The target was a fungal protein containing a cytochrome b5 heme-binding domain, and the sequence used may cover only one domain. Its site combined helices and loops, with aromatic and aliphatic side chains lying alongside several charged ones.

Target sequence: MMEPTTKPTHPPKDDPISVDDLKQFDGSDESKPVYVAVKGDIFDVSPKREMYAPGKGYHIFAGKDGSRGLGMSSLKPEDAVSDYSTLDDKQLKVLNDWHAYYTKRYNIVGKVVQS

The starting binder was a nanobody: QVQLVESGGGLVQPGGSLRLSCAASGFTPSMSIYRHRGWFRQAPGQGLEAVAAINLDGSETYYADSVKGRFTISRDNSKNTLYLQMNSLRAEDTAVYYCAALPMVTSDLLEDAEYWGQGTLVTVSS

Predicted structure:
């Protein structure tokens, strides 16, 4: 089994973080962490910041809940939205596998709440 | 246990062709996002270079400018095998070629790759 290169350093937290507040953690401000929300759980992806920086392929997920796009394996900005109710069974399994991937590698720092 | 095993490397003259293969094994449900594939290479004294990549159903591909029109990536999902058809080979294509598993096909392929094969040597020489 291949082991992750990073792993969580503390138990999951459930602090509420609004959609609007989440936007500030999109990797554009190097003094702040980079967050990605998956199925409403907020992951601190700062250990792999280089993948989420502006101009990088995963940047469209930074500072937001782009769960639909992850389930679709899509890098289109219009797909990086939180409503994943449109996913079929195969896509939902992909999204759940992404959530498991993030859980094994990054701290969960909060939960997304509406502003 | 995930394994990626490359084959098909060898010595070939300029203008010749080779086909590389990469057999994948070791599936687990938690690793299902690693269903996209890429070829990377490293020439002597050079850094690692992304060569080509392909998504699960083959609908999206990437090619480095240095290989466009000469190399073709393809896959056979029934055999869990990735291919690189290399035509019109040049001396500068001499490198160790690596197969890799990727979670997505992006312009940042090197940063995306996490599972790698052992490599197969391609030497293009008169």
């Amino acid at each position: 089994m291949m082991e992750p290169t990073t792993k969580p350093t503390h138990p999951p937290k459930d602090d509420p973080i609004s959609v609007d507040d989440l936007k500030q953690f999109d990797g554009s401000d190097e003094s702040k962490p980079v967050y990605v929300a998956v199925k409403g759980d907020i992951f601190d992806v700062s250990p792999k910041r280089e993948m989420y920086a502006p101009g990088k392929g995963y940047h469209i997920f930074a500072g937001k809940d782009g769960s639909r796009g992850l389930g679709m394996s899509s890098l289109k900005p219009e797909d990086a939205v939180s409503d994943y109710s449109t996913l079929d069974d195969k896509q939902l399994k992909v999204l759940n596998d992404w959530h498991a991937y993030y859980t094994k590698r990054y701290n969960i720092v909060g939960k997304v709440v509406q502003s | 246990q995930v394994q990626l095993v490359e084959s098909g490397g060898g010595l070939v003259q300029p203008g010749g062709s080779l086909r590389l293969s990469c057999a994948a094994s070791g599936f687990t449900p938690s690793m299902s996002i690693y269903r996209h594939r890429g070829w990377f290479r490293q020439a002597p004294g050079q850094g690692l270079e992304a060569v080509a990549a392909i998504n699960l159903d083959g609908s999206e591909t990437y090619y480095a400018d240095s290989v466009k029109g000469r190399f073709t990536i393809s896959r056979d999902n029934s055999k869990n095998t990735l291919y690189l058809q290399m035509n019109s080979l040049r001396a500068e294509d001499t490198a160790v070629y690596y197969c890799a598993a990727l979670p997505m096909v992006t312009s940042d392929l090197l940063e995306d790759a996490e599972y790698w094969g052992q490599g197969t040597l391609v030497t293009v020489s008169s």

All structures and effects on binding were computed, not measured, and reflect how a structure predictor rated the interface. Numbering is sequential along each chain rather than by an antibody scheme, and residues are the binder's unless marked as the target's.

Round 1 combined Ser30Arg and Tyr34Asp in CDR1 with Tyr115His in CDR3. Ser30 had grazed target Asp97, Tyr34 had rested against target Tyr101, and Tyr115 had lacked a steady partner. Predicted binding was reduced, and the starting design remained the parent. The variant could not be placed reliably. Losing an aromatic contact at 34 may have hurt, but no replacement was isolated.

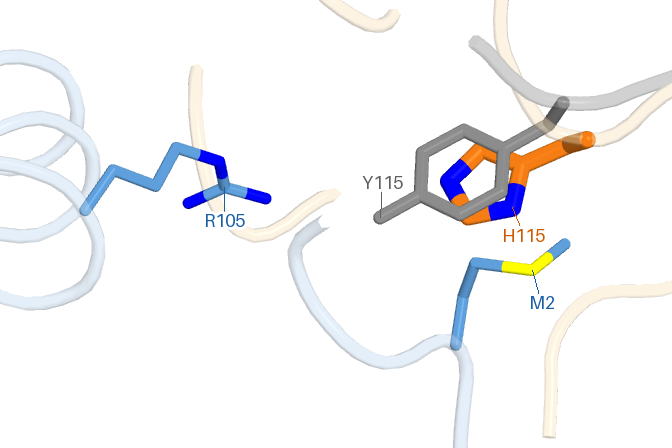
Tyr115His is overlaid on the parent's pose near target Met2 and Arg105, with the old side chain gray, the new one orange and target residues blue. These views use one predicted model apiece and draw its polar contacts as dashes; the discussion ignores those that don't recur across predictions.

Round 2 made Ser107Glu and Asp112Glu in CDR3, where Ser107 had held no lasting contact and Asp112 had touched target Tyr58. The pair was superior by the score and was carried forward. Glu107 met target Lys56 and hydrogen-bonded to the backbone of target Gly57, taking over from Asp108, while Glu112 added a hydrogen bond to target Tyr58. Longer acidic side chains probably reached this loop more easily, though either could have supplied the gain.

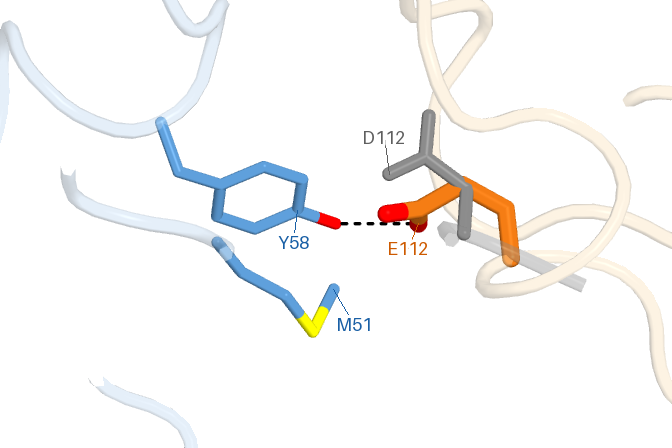
Asp112Glu is shown with target Met51 and Tyr58.

Round 3 tried Met104Phe in CDR3, where methionine had nestled among target Tyr58, Ser73, Leu75 and Trp98. Predicted binding was sharply reduced, so methionine stayed. No dependable pose emerged. The rigid ring may have been hard to accommodate in this particular parent.

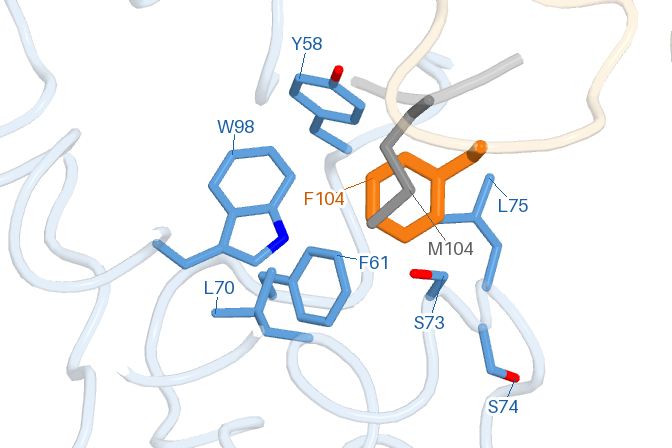
Met104Phe is shown amid target Tyr58, Phe61, Leu75 and Trp98.

Round 4 paired Tyr34Gly with Glu112Tyr, changing the residues that had engaged target Tyr101 and Tyr58, respectively. The variant was far inferior by the score and was dropped. Its placement was uncertain, but removing an aromatic ring and a hydrogen-bonding carboxylate plausibly weakened two parts of the interface at once.

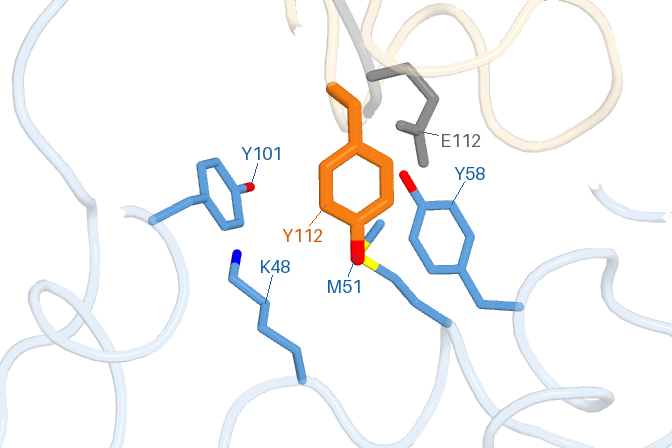
Glu112Tyr is overlaid on the parent's pose near target Lys48, Met51, Tyr58 and Tyr101.

Round 5 introduced Pro29Ser in CDR1 and Pro103Leu in CDR3. The backbone of Pro29 had hydrogen-bonded to target Lys93, and Pro103 had lain against target Trp98. Predicted binding improved, and this design became the parent. Ser29 kept the backbone bond, Leu103 spanned target Trp98 and Tyr101, and Glu114 gained a hydrogen bond to that tyrosine, although Asp108 lost a salt bridge to target Lys56. Fuller hydrophobic coverage of the two rings was a likely reason, but a freer backbone at either position could also have helped.

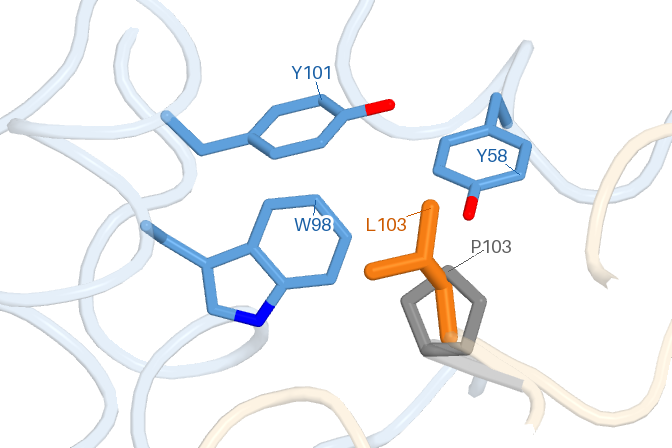
Pro103Leu is shown with target Tyr58, Trp98 and Tyr101.

Round 6 tested Tyr115Glu, at a residue that by then leaned on target Met2. It proved inferior by the score, and tyrosine was retained. Glu115 formed a salt bridge with target Arg105, but hydrogen bonds from the Ser32 backbone, Glu107 and Glu112 disappeared. The new charge pair may have shifted the binder away from more useful contacts.

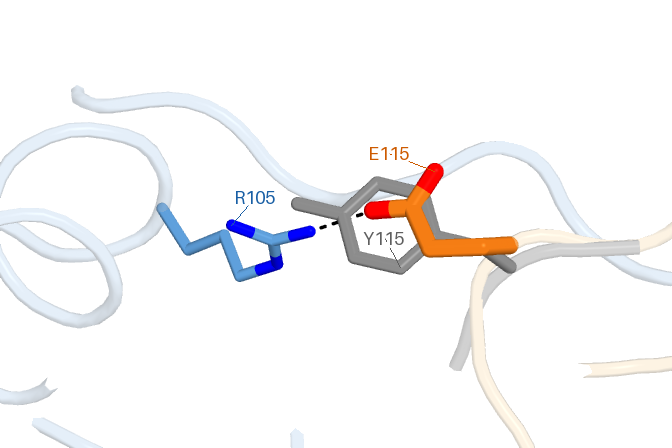
Tyr115Glu is shown beside target Arg105, with the parent overlaid on the variant's pose.

Round 7 shortened two side chains through Ile33Val and Glu112Asp. Ile33, in CDR1, had contacted target Asp97, Trp98 and Tyr101, while Glu112 had both bonded to and lain against target Tyr58. Predicted binding was greatly reduced, and the parent stood. Val33 kept the same partners, but Asp112 kept only the hydrogen bond, and Glu107 lost its hold on target Lys56 and Gly57. Shorter reach at either position may have loosened the fit.

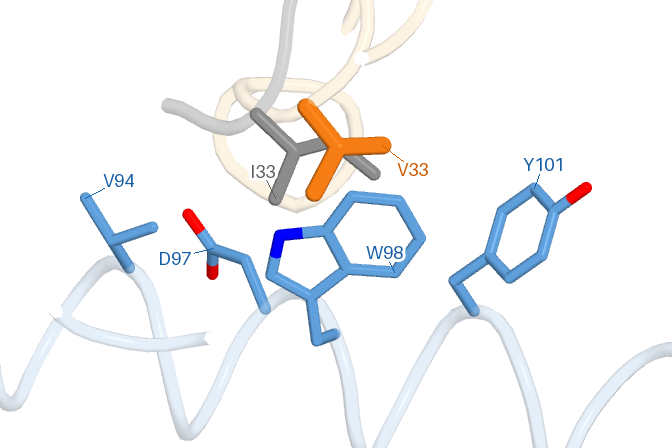
Ile33Val is shown with target Val94, Asp97, Trp98 and Tyr101.

Round 8 combined Met104Phe with Glu107Ser. Met104 had occupied its pocket beside target Trp98, and Glu107 had held target Lys56 and Gly57. By the score this was far inferior, and neither replacement was kept. Phe104 added target Phe61 to its neighbors, but Ser107 made no stable contact and Glu112 lost its hydrogen bond. The lost polar anchors, the ring's fit or both could have been responsible.

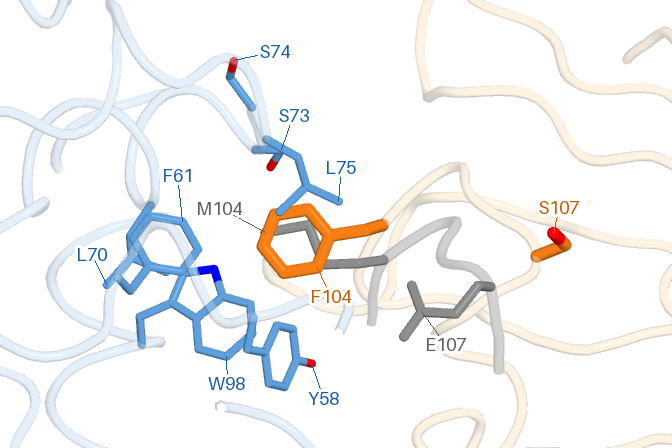
The Met104Phe, Glu107Ser variant is shown around target Tyr58, Phe61, Leu75 and Trp98.

Round 9 made Arg35Trp in CDR1, where arginine had only brushed target Ser73 and Val94. A large reduction in predicted binding left the parent in place. The variant had no trustworthy pose. The bulky indole may have crowded the interface or disturbed the binder's own loops.

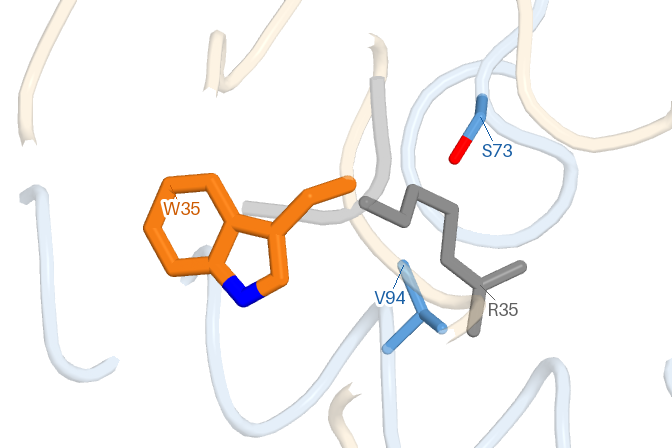
Arg35Trp is overlaid on the parent's pose near target Ser73 and Val94.

Round 10 tried Ser32Asn in CDR1. Serine had touched target Val94 and bonded to target Asp97 through both backbone and side chain. Predicted binding was essentially unchanged, so serine stayed. Asn32 reproduced those contacts, suggesting that another small hydrogen-bond donor could serve, although Ser29 lost its backbone bond to target Lys93.

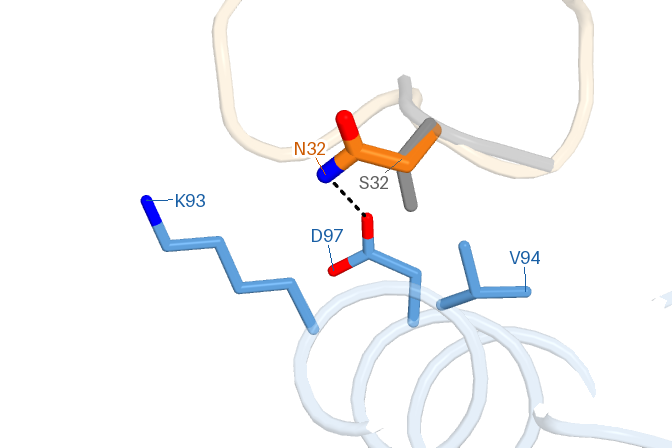
Ser32Asn is shown with target Lys93, Val94 and Asp97.

Round 11 turned to CDR2 with Leu56Tyr, at a position without a persistent target contact. The replacement was superior by the score and entered the parent. Tyr56 settled against target Ser73 while the other contacts held, so its longer side chain probably extended the interface at little cost.

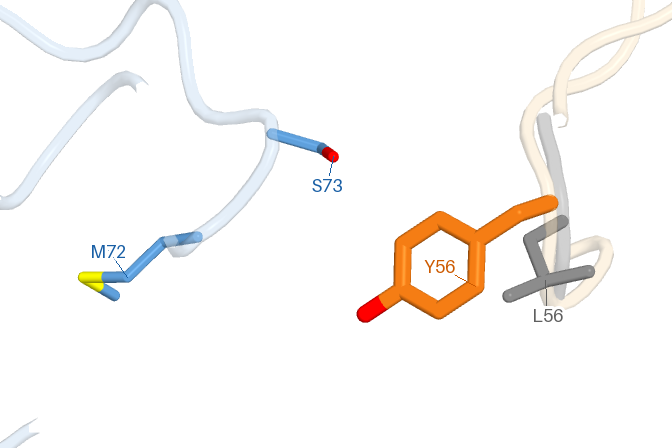
Leu56Tyr is shown with target Met72 and Ser73.

Round 12 added two acids, Ser32Glu and Tyr115Asp. Ser32 had engaged target Val94 and Asp97, and Tyr115 had touched target Met2. Predicted binding was strongly reduced, and both were discarded. Glu32 reached target Lys93 but lacked the side-chain bond to target Asp97. Asp115 still touched the methionine, while Glu114 let go of target Tyr101. Repulsion between Glu32 and the target aspartate was a plausible cause, though an acid at 115 had already been unfavorable alone.

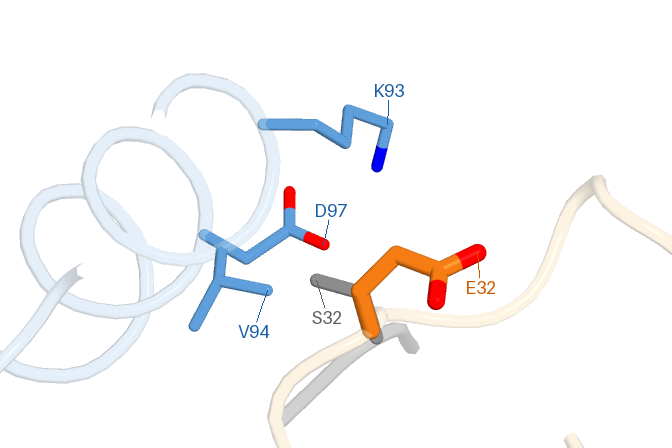
Ser32Glu is shown with target Lys93, Val94 and Asp97.

Round 13 brought together Gly58Ser in CDR2 with Met104Phe and Asp108Asn in CDR3. Of the old residues, only Met104 had steady partners, namely target Tyr58, Ser73, Leu75 and Trp98. Predicted binding improved, and all three were carried forward. Phe104 kept those partners and added target Leu70 and Ser74, while Ser58 and Asn108 made no lasting contact. The ring appeared to fill the pocket more fully, yet it had featured in large losses in rounds 3 and 8. Its value probably depended on the accompanying replacements or on inherited ones such as Tyr56, and the contacts did not reveal which.

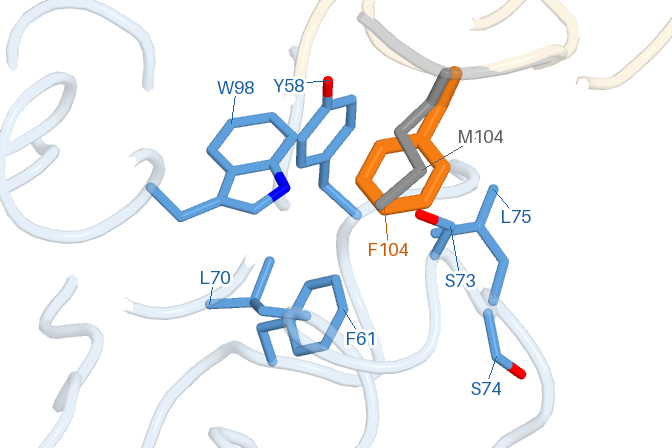
Met104Phe is shown amid target Tyr58, Leu70, Ser73, Ser74, Leu75 and Trp98.

Round 14 made Tyr34His, Phe104Val and Tyr115Asn. Tyr34 had contacted target Tyr101, Phe104 had filled the pocket, and Tyr115 had met target Met2. The result was far inferior by the score and was set aside. No reliable pose was found. Valine may have left the pocket underfilled, but either tyrosine replacement could have contributed.

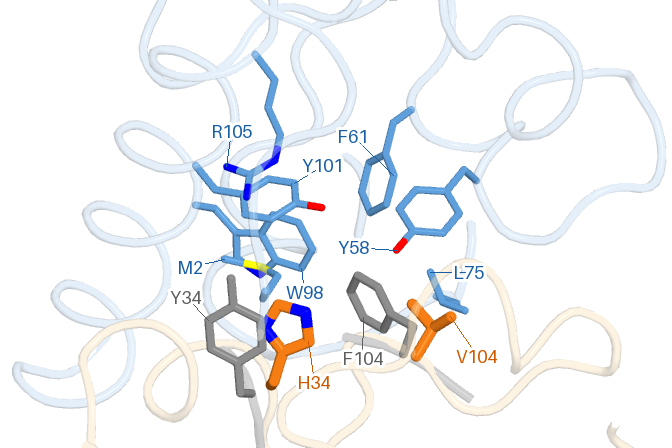
Phe104Val and Tyr34His are overlaid on the parent's pose near target Tyr58, Leu75, Trp98 and Tyr101.

Round 15 paired Ser30His with Leu103Ile. Ser30 had skimmed target Lys93 and Asp97, and Leu103 had covered target Trp98 and Tyr101. Predicted binding was much reduced, and the parent was retained. Both positions kept their partners and Phe104 gained target Phe61, so the contacts did not explain the loss. Isoleucine's branching next to the backbone might have strained CDR3.

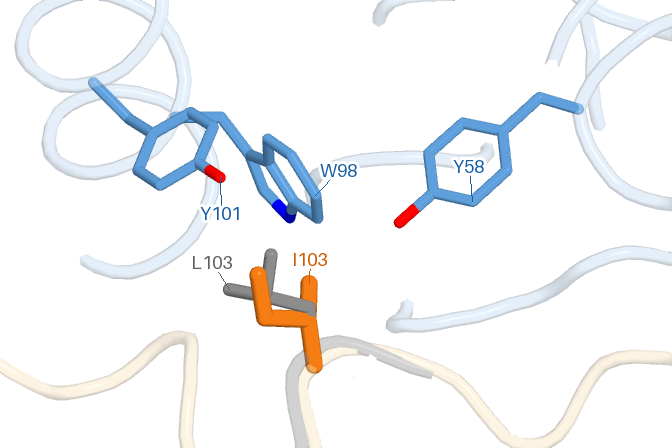
Leu103Ile is shown with target Tyr58, Trp98 and Tyr101.

Round 16 tested Phe104Lys in the pocket where the ring had contacted target Tyr58, Leu70, Ser73, Ser74, Leu75 and Trp98. Lysine was far inferior by the score and was not adopted. The complex could not be modelled with confidence, probably because burying a charge among largely nonpolar side chains is costly.

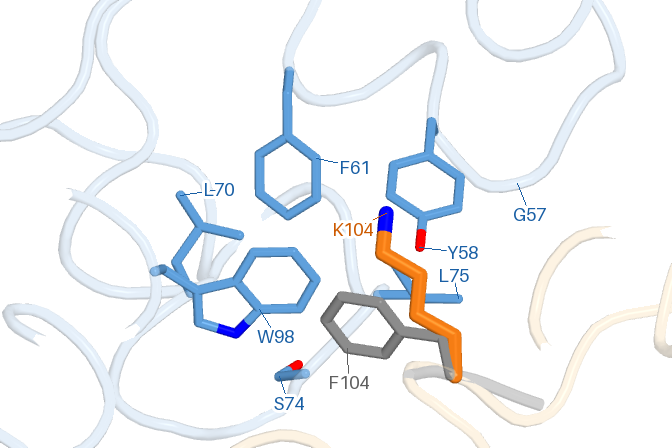
Phe104Lys is overlaid on the parent's pose among target Tyr58, Phe61, Leu70, Leu75 and Trp98.

The best design came from round 13 and carried Pro29Ser, Leu56Tyr, Gly58Ser, Pro103Leu, Met104Phe, Ser107Glu, Asp108Asn and Asp112Glu. It was far superior to the start by the score, and its interface was predicted with confidence.

Final sequence: QVQLVESGGGLVQPGGSLRLSCAASGFTSSMSIYRHRGWFRQAPGQGLEAVAAINYDSSETYYADSVKGRFTISRDNSKNTLYLQMNSLRAEDTAVYYCAALLFVTENLLEEAEYWGQGTLVTVSS

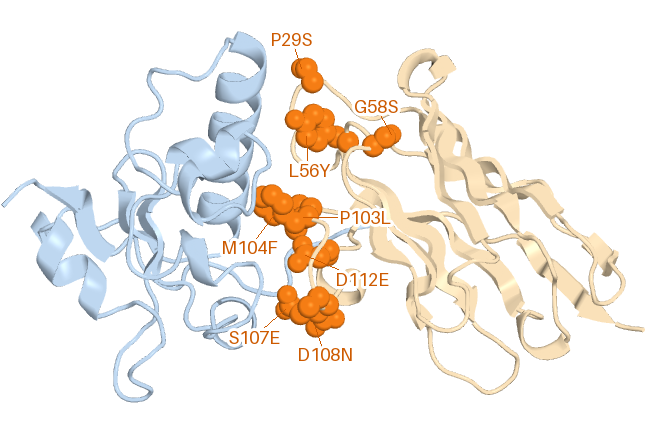
The final complex is shown with the target pale blue, the binder pale orange and side chains that differ from the start as orange spheres.

The predictions favored a hydrophobic center, with Ile33, Tyr34 and Leu103 covering the patch formed by target Trp98 and Tyr101, and a large nonpolar residue in the pocket at 104. Methionine served there in several parents, whereas phenylalanine was favored only alongside Tyr56, Ser58 and Asn108. Around that center, they favored glutamates at 107 and 112 reaching the target's Lys56 to Tyr58 loop, a small neutral hydrogen-bond donor at 32 facing target Asp97, and tyrosines at 56 and 115. In the final model, Arg35 and Glu114 also hydrogen-bonded to target Ser73 and Tyr101, respectively.

Single replacements argued against lysine at 104, tryptophan at 35 and glutamate at 115. Combined replacements argued less firmly against an acid at 32, isoleucine at 103 and smaller residues at 33, 34, 104, 107 or 112. Added contacts tended to go with improved predicted binding when the hydrogen bonds to the target's loop survived.